Researcher: The target is V-type proton ATPase subunit E from a candidate division WOR-3 bacterium, possibly just one domain of it: MGLQEILNKIKEETELKRRGILDRAIAERERILKEADARVEEILHKAQQEKEKLVIQKLNALIADYEIKSNVEIAKIKREILKRVYEKVQRYIIENKQIYSEIVRKLFELVELNGDEEIFVQEGESVINRDFIDQINREKGWKLKLSENPVRISGGFIAKGPNSVIDASIEKLIEILQEETEVHVSNILFF

The starting design is a 63-residue minibinder: MKTEEEEEEEEARRRELEAAQLILSRLARILSRPPGGSAEEQEEEARRLARRWFSSLAEAEAR

Predicted complex (target, then binder):
């Protein structure tokens, strides 16, 4: 083996070592970059899922809030319409002297009076007057008295006895009617 | 030819009148329970009062 052949083998072995070191360094760099890319993809995927979840949650909250506000507004309008119907009936009764007279007479029959009460009426009352009370007293054998002191009611009467006060005002009558009919009236108006 | 708005107003007015009829009918029943009458007489009086009161209301609303 000549000197030139020995030098050529050393040169070949050195080149193979150098190339092996470079190849392993490149492979390690590629491995690190692939792991980094995989981690980035995982982070982006989780962020996208969380974003989608938050968007859906926010949308549902906004829809629910809008529905609540809409229902509150509708309920307020329905309440106003309902109130107006009962006010209209009350006004109609009070302003119609024949109907008012019939109702008042029925109230004296319905309300359990002892027969000695003091009857209080509104200022300017045109139906429940002295003649009316005198007629009731004659028909029933009662001793009702019509008070000279008015009360703040829109019609009907207040009866005061020694141990009792009875509210037979038209306002009270409408209040009772509303409690008994409100569900049915609401169904007629809104369904 | 009626508009959609006019049709809605007519329906609302019709429903209000129907509601008033229900209220007056209930009122007539409440007021027709005095002692001394039969249940049949009380119901007949309640129906008579309700018809008269509703007819009077319907006339007032038409004016």
């Amino acid at each position: 083996m000549g000197l030139q052949e020995i030098l050529n083998k050393i040169k070949e072995e050195t080149e193979l070592k150098r190339r092996g070191i470079l190849d392993r360094a490149i492979a390690e760099r590629e491995r690190i970059l692939k792991e980094a890319d995989a981690r980035v993809e995982e982070i982006l995927h989780k962020a996208q899922q969380e974003k989608e979840k938050l968007v859906i949650q926010k949308l549902n909250a906004l829809i629910a809030d809008y529905e609540i506000k809409s229902n509150v507004e509708i309920a307020k309008i329905k309440r106003e319409i309902l109130k107006r119907v009962y006010e209209k009936v009350q006004r109609y009764i009070i302003e119609n002297k024949q109907i008012y007279s019939e109702i008042v007479r029925k109230l004296f029959e319905l309300v359990e009076l002892n027969g000695d009460e003091e009857i209080f009426v509104q200022e300017g009352e045109s139906v429940i007057n002295r003649d009316f009370i005198d007629q009731i007293n004659r028909e029933k054998g009662w001793k009702l008295k019509l008070s000279e002191n008015p009360v703040r009611i829109s019609g009907g009467f207040i009866a005061k006895g020694p141990n009792s006060v009875i509210d037979a005002s038209i306002e009270k009558l409408i209040e009772i009617l509303q409690e008994e009919t409100e569900v049915h009236v609401s169904n007629i108006l809104f369904f | 030819m009626k508009t959609e708005e006019e049709e809605e107003e007519e329906e609302a007015r019709r429903r209000e009148l129907e509601a008033a009829q229900l209220i007056l009918s209930r009122l007539a029943r409440i007021l027709s329970r005095p002692p001394g009458g039969s249940a049949e007489e009380q119901e007949e009086e309640a129906r008579r009062l309700a018809r008269r009161w509703f007819s009077s209301l319907a006339e007032a609303e038409a004016r």

How does it sit?

Modeller: It lays two helices against a mostly helical surface. On the first, Ala19, Leu22, Ile23, Leu27, Ile30 and Leu31 cover a hydrophobic stretch that includes the target's Val89, Ile103, Leu177, Val185 and Leu189. On the second, Trp53 rests against target Ile99 and Ile103, and Leu57 against Tyr92. Salt bridges reach the target's Lys88, Glu102, Lys106 and Glu180. Every contact we discuss that is numbered above 63 belongs to the target.

All structures and effects on binding here are computed, not measured. Each step is compared with the template, meaning the best design so far.

Researcher: Is the substitution R26Q harmful or helpful to the complex?

Modeller: Neither; it is predicted to be roughly neutral, so the template stays. On the binder's first helix, Arg26 lies against target Leu177 and Thr181 and forms a salt bridge with Glu180. Glutamine keeps those neighbours and hydrogen-bonds to Glu180 instead, suggesting that the charge is dispensable.

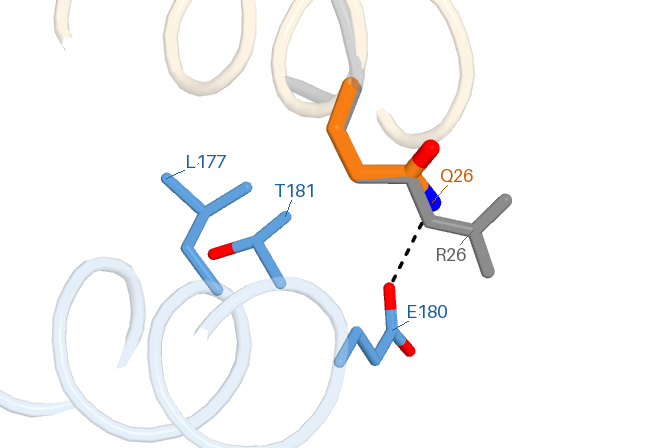
R26Q beside target Leu177, Glu180 and Thr181, with the old side chain gray, the new one orange and target residues blue. Each close-up shows one of several predicted models, with close polar atoms joined by dashes; the text counts only contacts that most of the models share.

Researcher: Is R26G a tighter or a looser binder?

Modeller: Predicted affinity about matches the template, which stands. Glycine loses the salt bridge and only grazes Leu177 and Thr181. Binder Ile30 gains contact with Glu180, and Leu31 with Leu173, which may compensate. Position 26 seems to need no particular side chain.

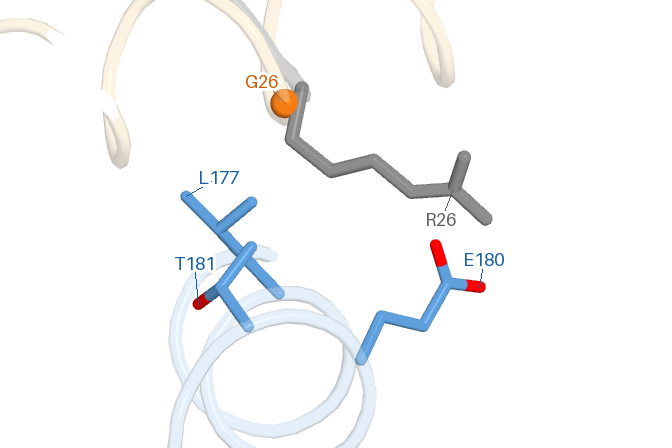
R26G with target Leu177, Glu180 and Thr181.

Researcher: Does E61R bind more or less avidly?

Modeller: About equally in the model, so it is not adopted. Glu61, near the end of the second helix, pairs with target Lys88, while arginine finds no lasting partner. That bridge apparently adds little, as is common when water competes for the charges.

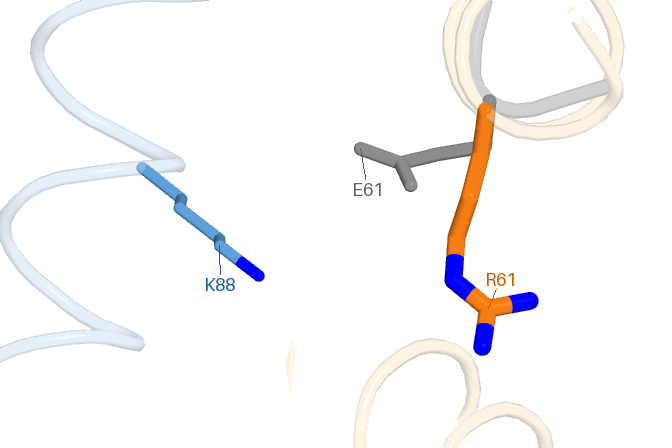
E61R near target Lys88.

Researcher: What does L22V+I30R+A60W do to the complex?

Modeller: It is predicted to help, and becomes the template. The smaller Val22 keeps target His184 and Ile188 but loses Val185. Arg30 trades isoleucine's contact with Leu177 for one with Ile176 and a salt bridge to Glu180. Where Ala60 hardly reached Tyr92, tryptophan spreads across Lys88, Arg91, Tyr92 and Glu95, hydrogen-bonding to the last. Binder Leu31 also gains Leu110. The broad ring and the new charge pair are both plausible contributors, but this step cannot separate the substitutions.

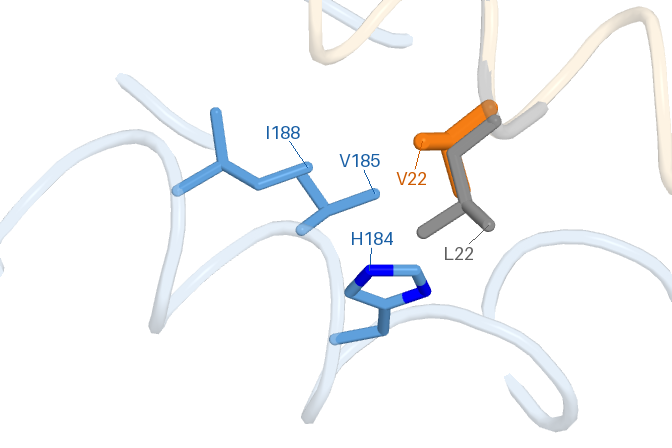
L22V with target His184, Val185 and Ile188.

Researcher: Is L31E tighter or looser?

Modeller: Looser, by prediction, and it is set aside. Leu31, on the first helix, nestles against target Ile103, Lys106 and Leu110. Glutamate keeps only Lys106, adding a backbone hydrogen bond there. The likely cost is losing nonpolar contact and placing a charge beside a greasy patch.

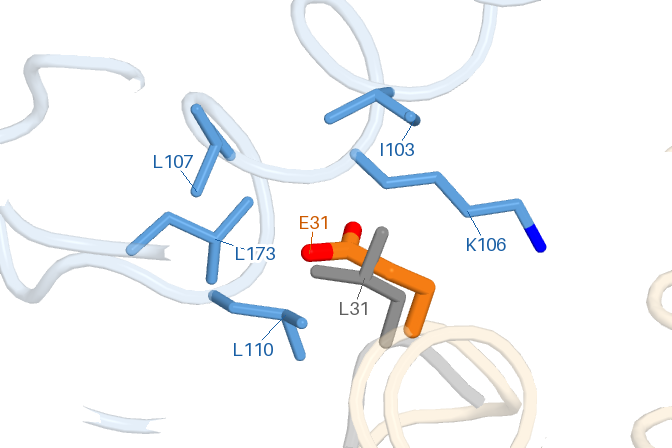
L31E among target Ile103, Lys106, Leu107, Leu110 and Leu173.

Researcher: How avidly does A19D+L31K+W60F bind?

Modeller: Far less avidly, the prediction says, so the template holds. The model cannot place this variant reliably, leaving no new contacts to read. In the template, Ala19 touches target Leu189, Leu31 covers its hydrophobic patch and Trp60 bonds to Glu95. Charges at the nonpolar sites could be the trouble, though phenylalanine also lacks tryptophan's hydrogen-bond donor.

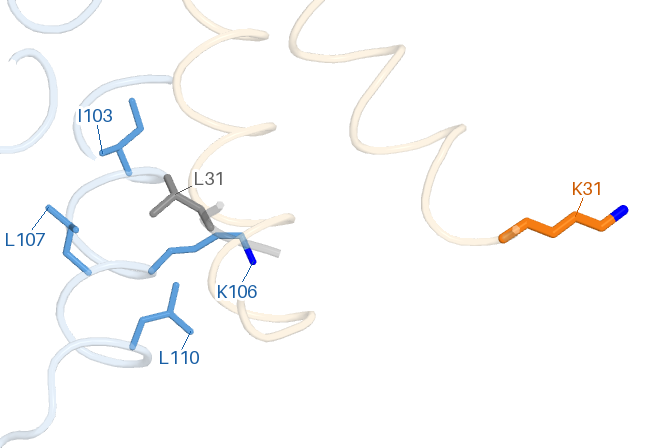
L31K, with the variant laid onto the earlier design's pose, beside target Ile103, Lys106, Leu107 and Leu110.

Researcher: Does R15Y harm or help?

Modeller: Its computed effect is about neutral, and it is not kept. Arg15, early in the first helix, touches Leu189 and hydrogen-bonds to the backbone of Ile188 and Phe191 at the target's C-terminal end. Tyrosine simply leans on Ile188, so those bonds look replaceable.

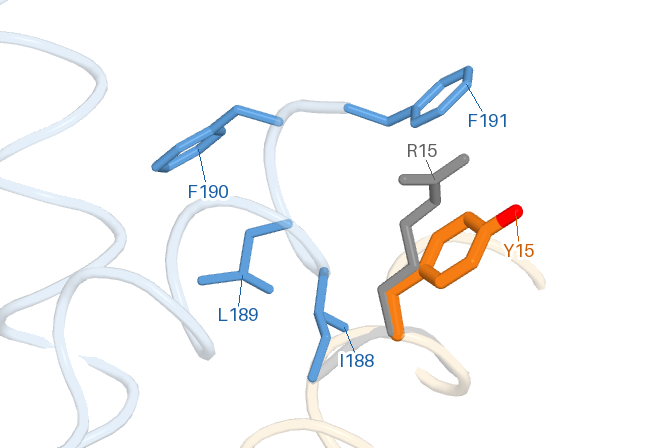
R15Y with target Ile188, Leu189, Phe190 and Phe191.

Researcher: Which way does affinity move with E16D+E45Y+L57V?

Modeller: The model predicts looser binding, so the template is unchanged. Glu16 here bridges to target Arg84 and touches Val85; the shorter aspartate loses the bridge and only brushes Val85 and Leu189. Tyr45 replaces a salt bridge to Lys106 with a hydrogen bond. Val57 loses both of leucine's links to Tyr92, the nonpolar contact and a backbone hydrogen bond. Nearby, binder Trp60 loses Arg91 and its bond to Glu95, and Glu61 its bridge to Lys88. Shorter reach may matter, but no single substitution can be blamed.

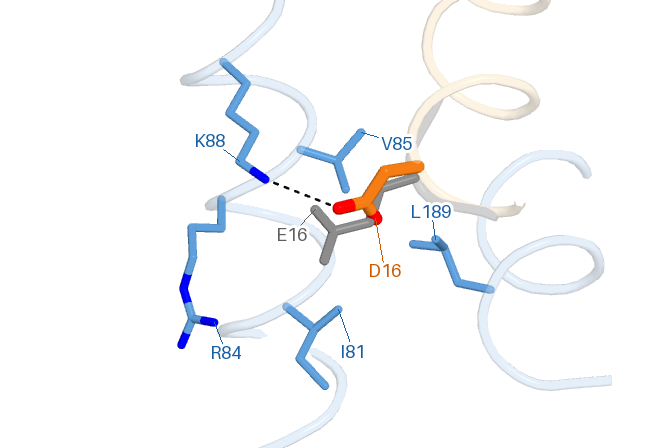
E16D with target Ile81, Arg84, Val85, Lys88 and Leu189.

Researcher: Is R15W more or less avid?

Modeller: About equally avid, as modelled, and the template stays. Tryptophan gives up arginine's backbone bonds and Leu189 contact to lie against target Phe191. As with tyrosine, a ring seems an even trade here.

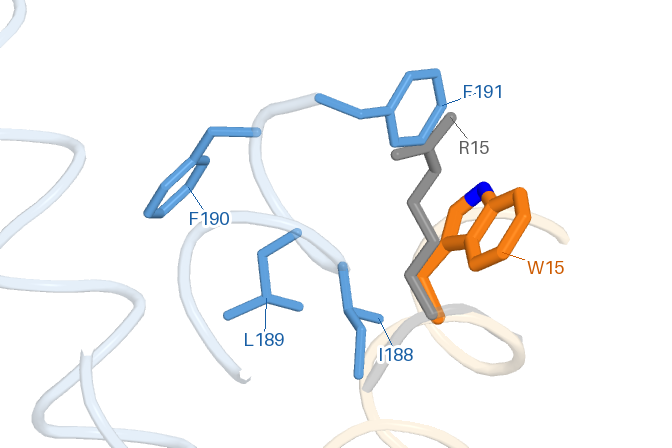
R15W beside target Ile188, Leu189, Phe190 and Phe191.

Researcher: Is R63F helpful or harmful?

Modeller: Neither, by prediction, so it is not carried forward. The binder's last residue, outside the helix, exchanges a salt bridge with target Glu95 for contact with Lys88, Tyr92 and Glu95. Binder Trp60 gains Val89, but Glu16, Ile23 and Leu24 each lose some nonpolar contact, so gains and losses may cancel.

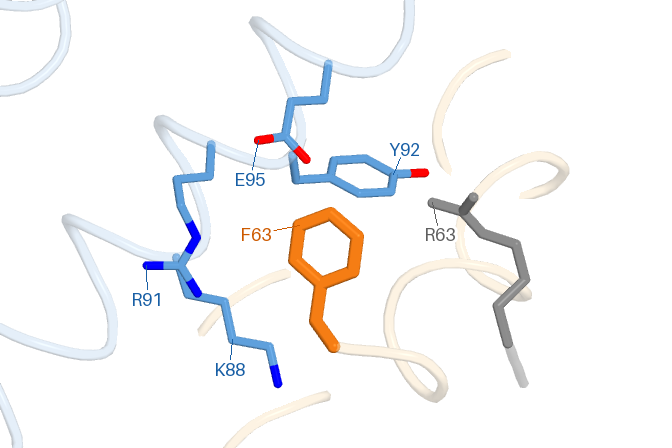
R63F, with the old binder laid onto the new pose, near target Lys88, Arg91, Tyr92 and Glu95.

Researcher: Is L27Y+E45D+W60L tighter or looser?

Modeller: Much looser in the prediction, and it is dropped. Tyr27 keeps leucine's neighbours, target Ile103, Leu173 and Leu177, and adds Ile93 and Ile174. Asp45 preserves the bridge to Lys106. Leu60 retains only Tyr92 from tryptophan's broad footprint. That loss could be responsible, as could crowding a larger, hydroxyl-bearing ring into the hydrophobic site at 27. Touching more residues need not mean fitting better.

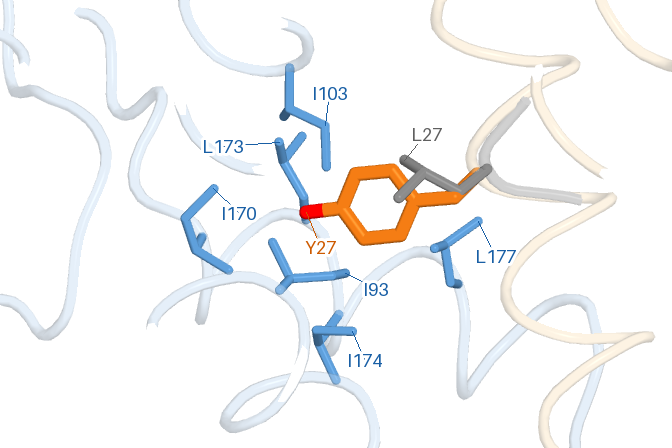
L27Y among target Ile93, Ile103, Ile170, Leu173, Ile174 and Leu177.

Researcher: Does S56G bind more or less avidly?

Modeller: More avidly, according to the model, and it becomes the template. Ser56, on the second helix, sits against target Tyr92, whereas glycine scarcely meets it. Binder Ile23 also loses Leu177. The contacts don't explain the gain, and glycine usually destabilizes helices. Extra room beside Tyr92 is only a guess.

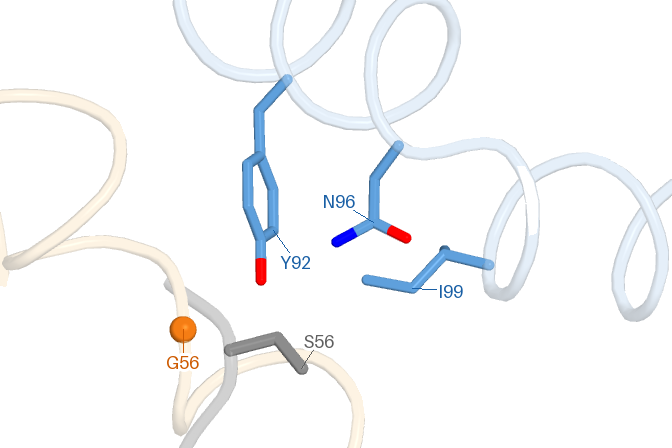
S56G with target Tyr92, Asn96 and Ile99.

Researcher: Does A19E+L31F+E61K help or harm?

Modeller: It is predicted to be very harmful, so the template remains. No dependable binding arrangement emerges. The substitutions put a charge where Ala19 met target Leu189, a bulkier ring in Leu31's place, and a positive charge where Glu61 paired with Lys88. Arginine was tolerated at 61, which shifts suspicion toward the others. Both variants with an acid at 19 lose a clear placement, but both also alter 31.

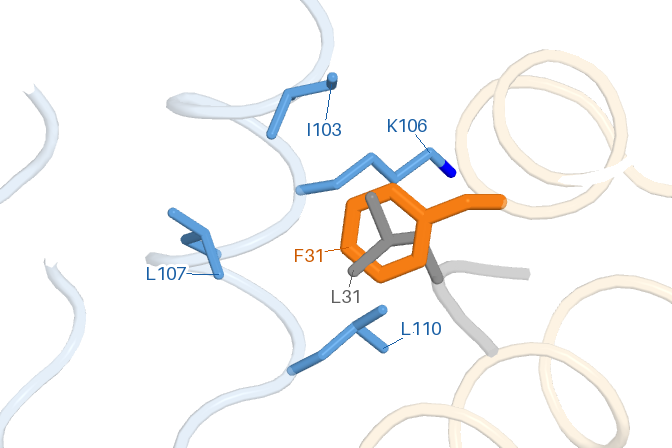
L31F beside target Ile103, Lys106, Leu107 and Leu110.

Researcher: Does W53Q tighten or loosen binding?

Modeller: It loosens predicted binding greatly and is not kept. Glutamine preserves the hydrogen bond to target Glu102, the backbone bond to Tyr92 and contact with Ile99, but no longer reaches Ile103. Along the same helix, Trp60 and Glu61 lose some contact too. Since the bonds at 53 survive, tryptophan's large nonpolar face is probably what counts.

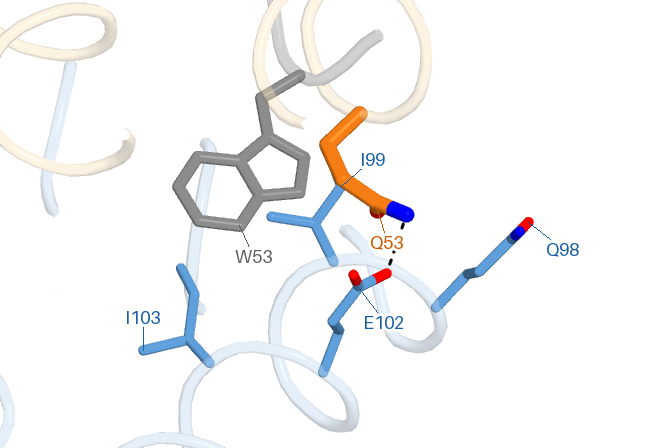
W53Q with target Gln98, Ile99, Glu102 and Ile103.

Researcher: How avid is G37R+G56S+W60L?

Modeller: Less avid by computation, so the template stands. Gly37, in the loop between the helices, has no regular partner, and arginine there brings a like charge near target Lys106. Ser56 hydrogen-bonds to Tyr92 but undoes a favorable substitution. Leu60 again holds only Tyr92, and binder Leu24 loses Val89 and Ile93. Any of these could contribute.

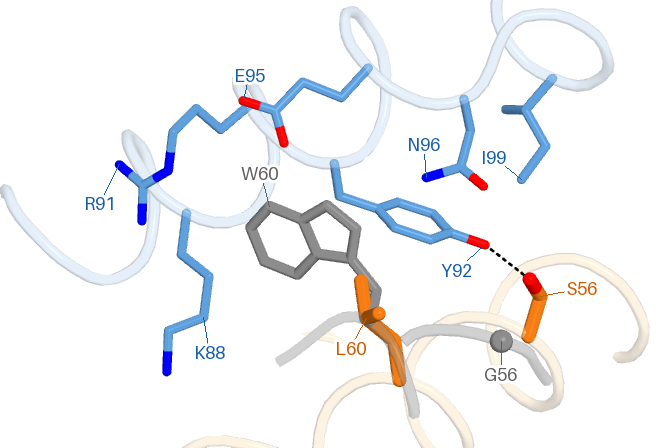
W60L and G56S with target Lys88, Arg91, Tyr92, Glu95, Asn96 and Ile99.

Researcher: Is R30L harmful or helpful?

Modeller: Harmful, in the model, and the template keeps arginine. Leucine forfeits the salt bridge to target Glu180 and only skims Leu110, Leu173, Ile176 and Leu177, while binder Leu31 loses Leu110. A long, positive side chain appears to suit this edge of the hydrophobic patch, which hints that I30R contributed to the earlier gain.

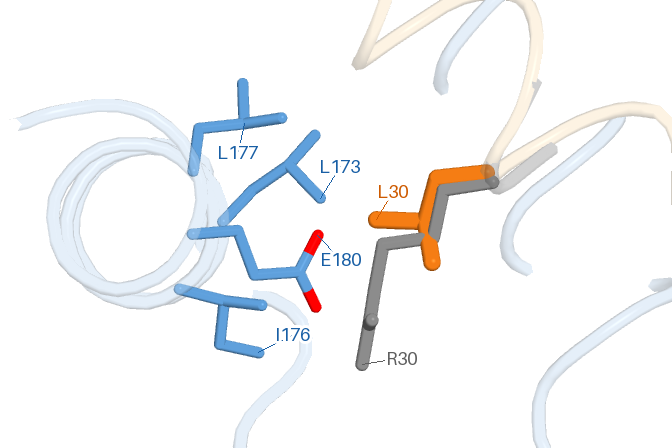
R30L beside target Leu173, Ile176, Leu177 and Glu180.

Researcher: Is R15L+L31K+E61H tighter or looser?

Modeller: It is expected to be looser and is not adopted. Leu15 touches target Ile188 but loses arginine's backbone bond and Leu189 contact. Lys31 leaves Ile103 and Lys106, just grazing Leu110, and His61 gives up the bridge to Lys88. Positions 15 and 61 tolerated other substitutions, so 31 is the likeliest cause, though it is not isolated.

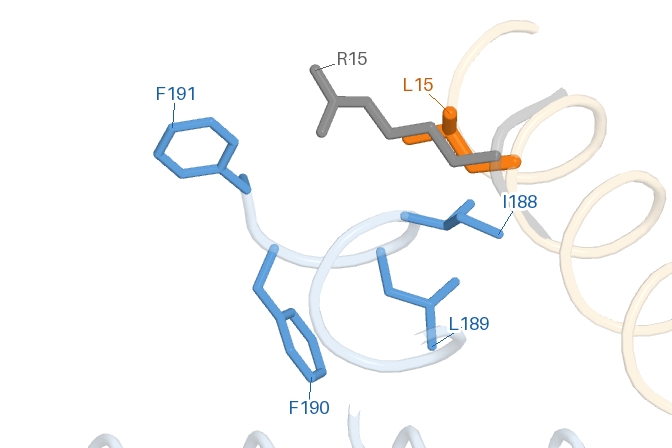
R15L with target Ile188, Leu189, Phe190 and Phe191.

Researcher: Which design is best overall?

Modeller: The one carrying L22V+I30R+S56G+A60W, predicted to bind far better than the start, with a confidently modelled interface. Its sequence is: MKTEEEEEEEEARRRELEAAQVILSRLARRLSRPPGGSAEEQEEEARRLARRWFSGLAEWEAR

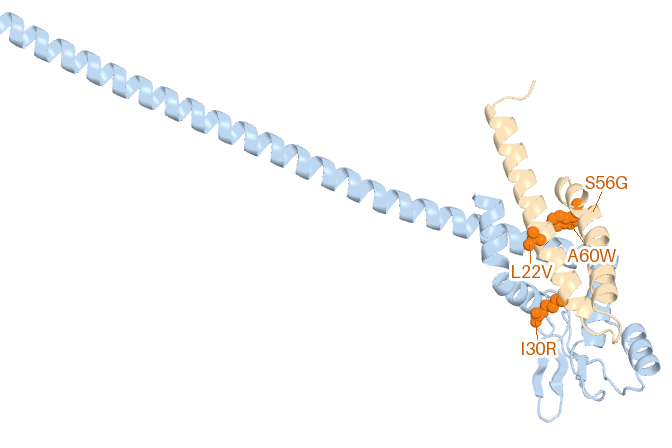
The whole final complex, with the target pale blue, the binder pale orange and side chains that differ from the start as orange spheres.

Researcher: What does this target want from a binder?

Modeller: The predictions favor a nonpolar face with well-placed charges around it. The clearest preferences, each from a lone substitution, are tryptophan at 53 over target Ile99 and Ile103, leucine at 31 against Ile103 and Leu110, arginine at 30 reaching Glu180, and glycine over serine at 56.

Combined substitutions give weaker support for tryptophan at 60 beside Tyr92 and Glu95, alanine at 19, and leucines at 27 and 57. Ile23 and Leu24 complete the nonpolar face but were never varied. Positions 15, 26, 61 and 63 accept the single substitutions tried, despite losing polar contacts.

The predictions argue against a charge at 31, glutamine at 53 and leucine at 30. More tentatively, they discourage an acid at 19, bulky rings at 27 or 31, a smaller side chain at 60, and added positive charge near target Lys106.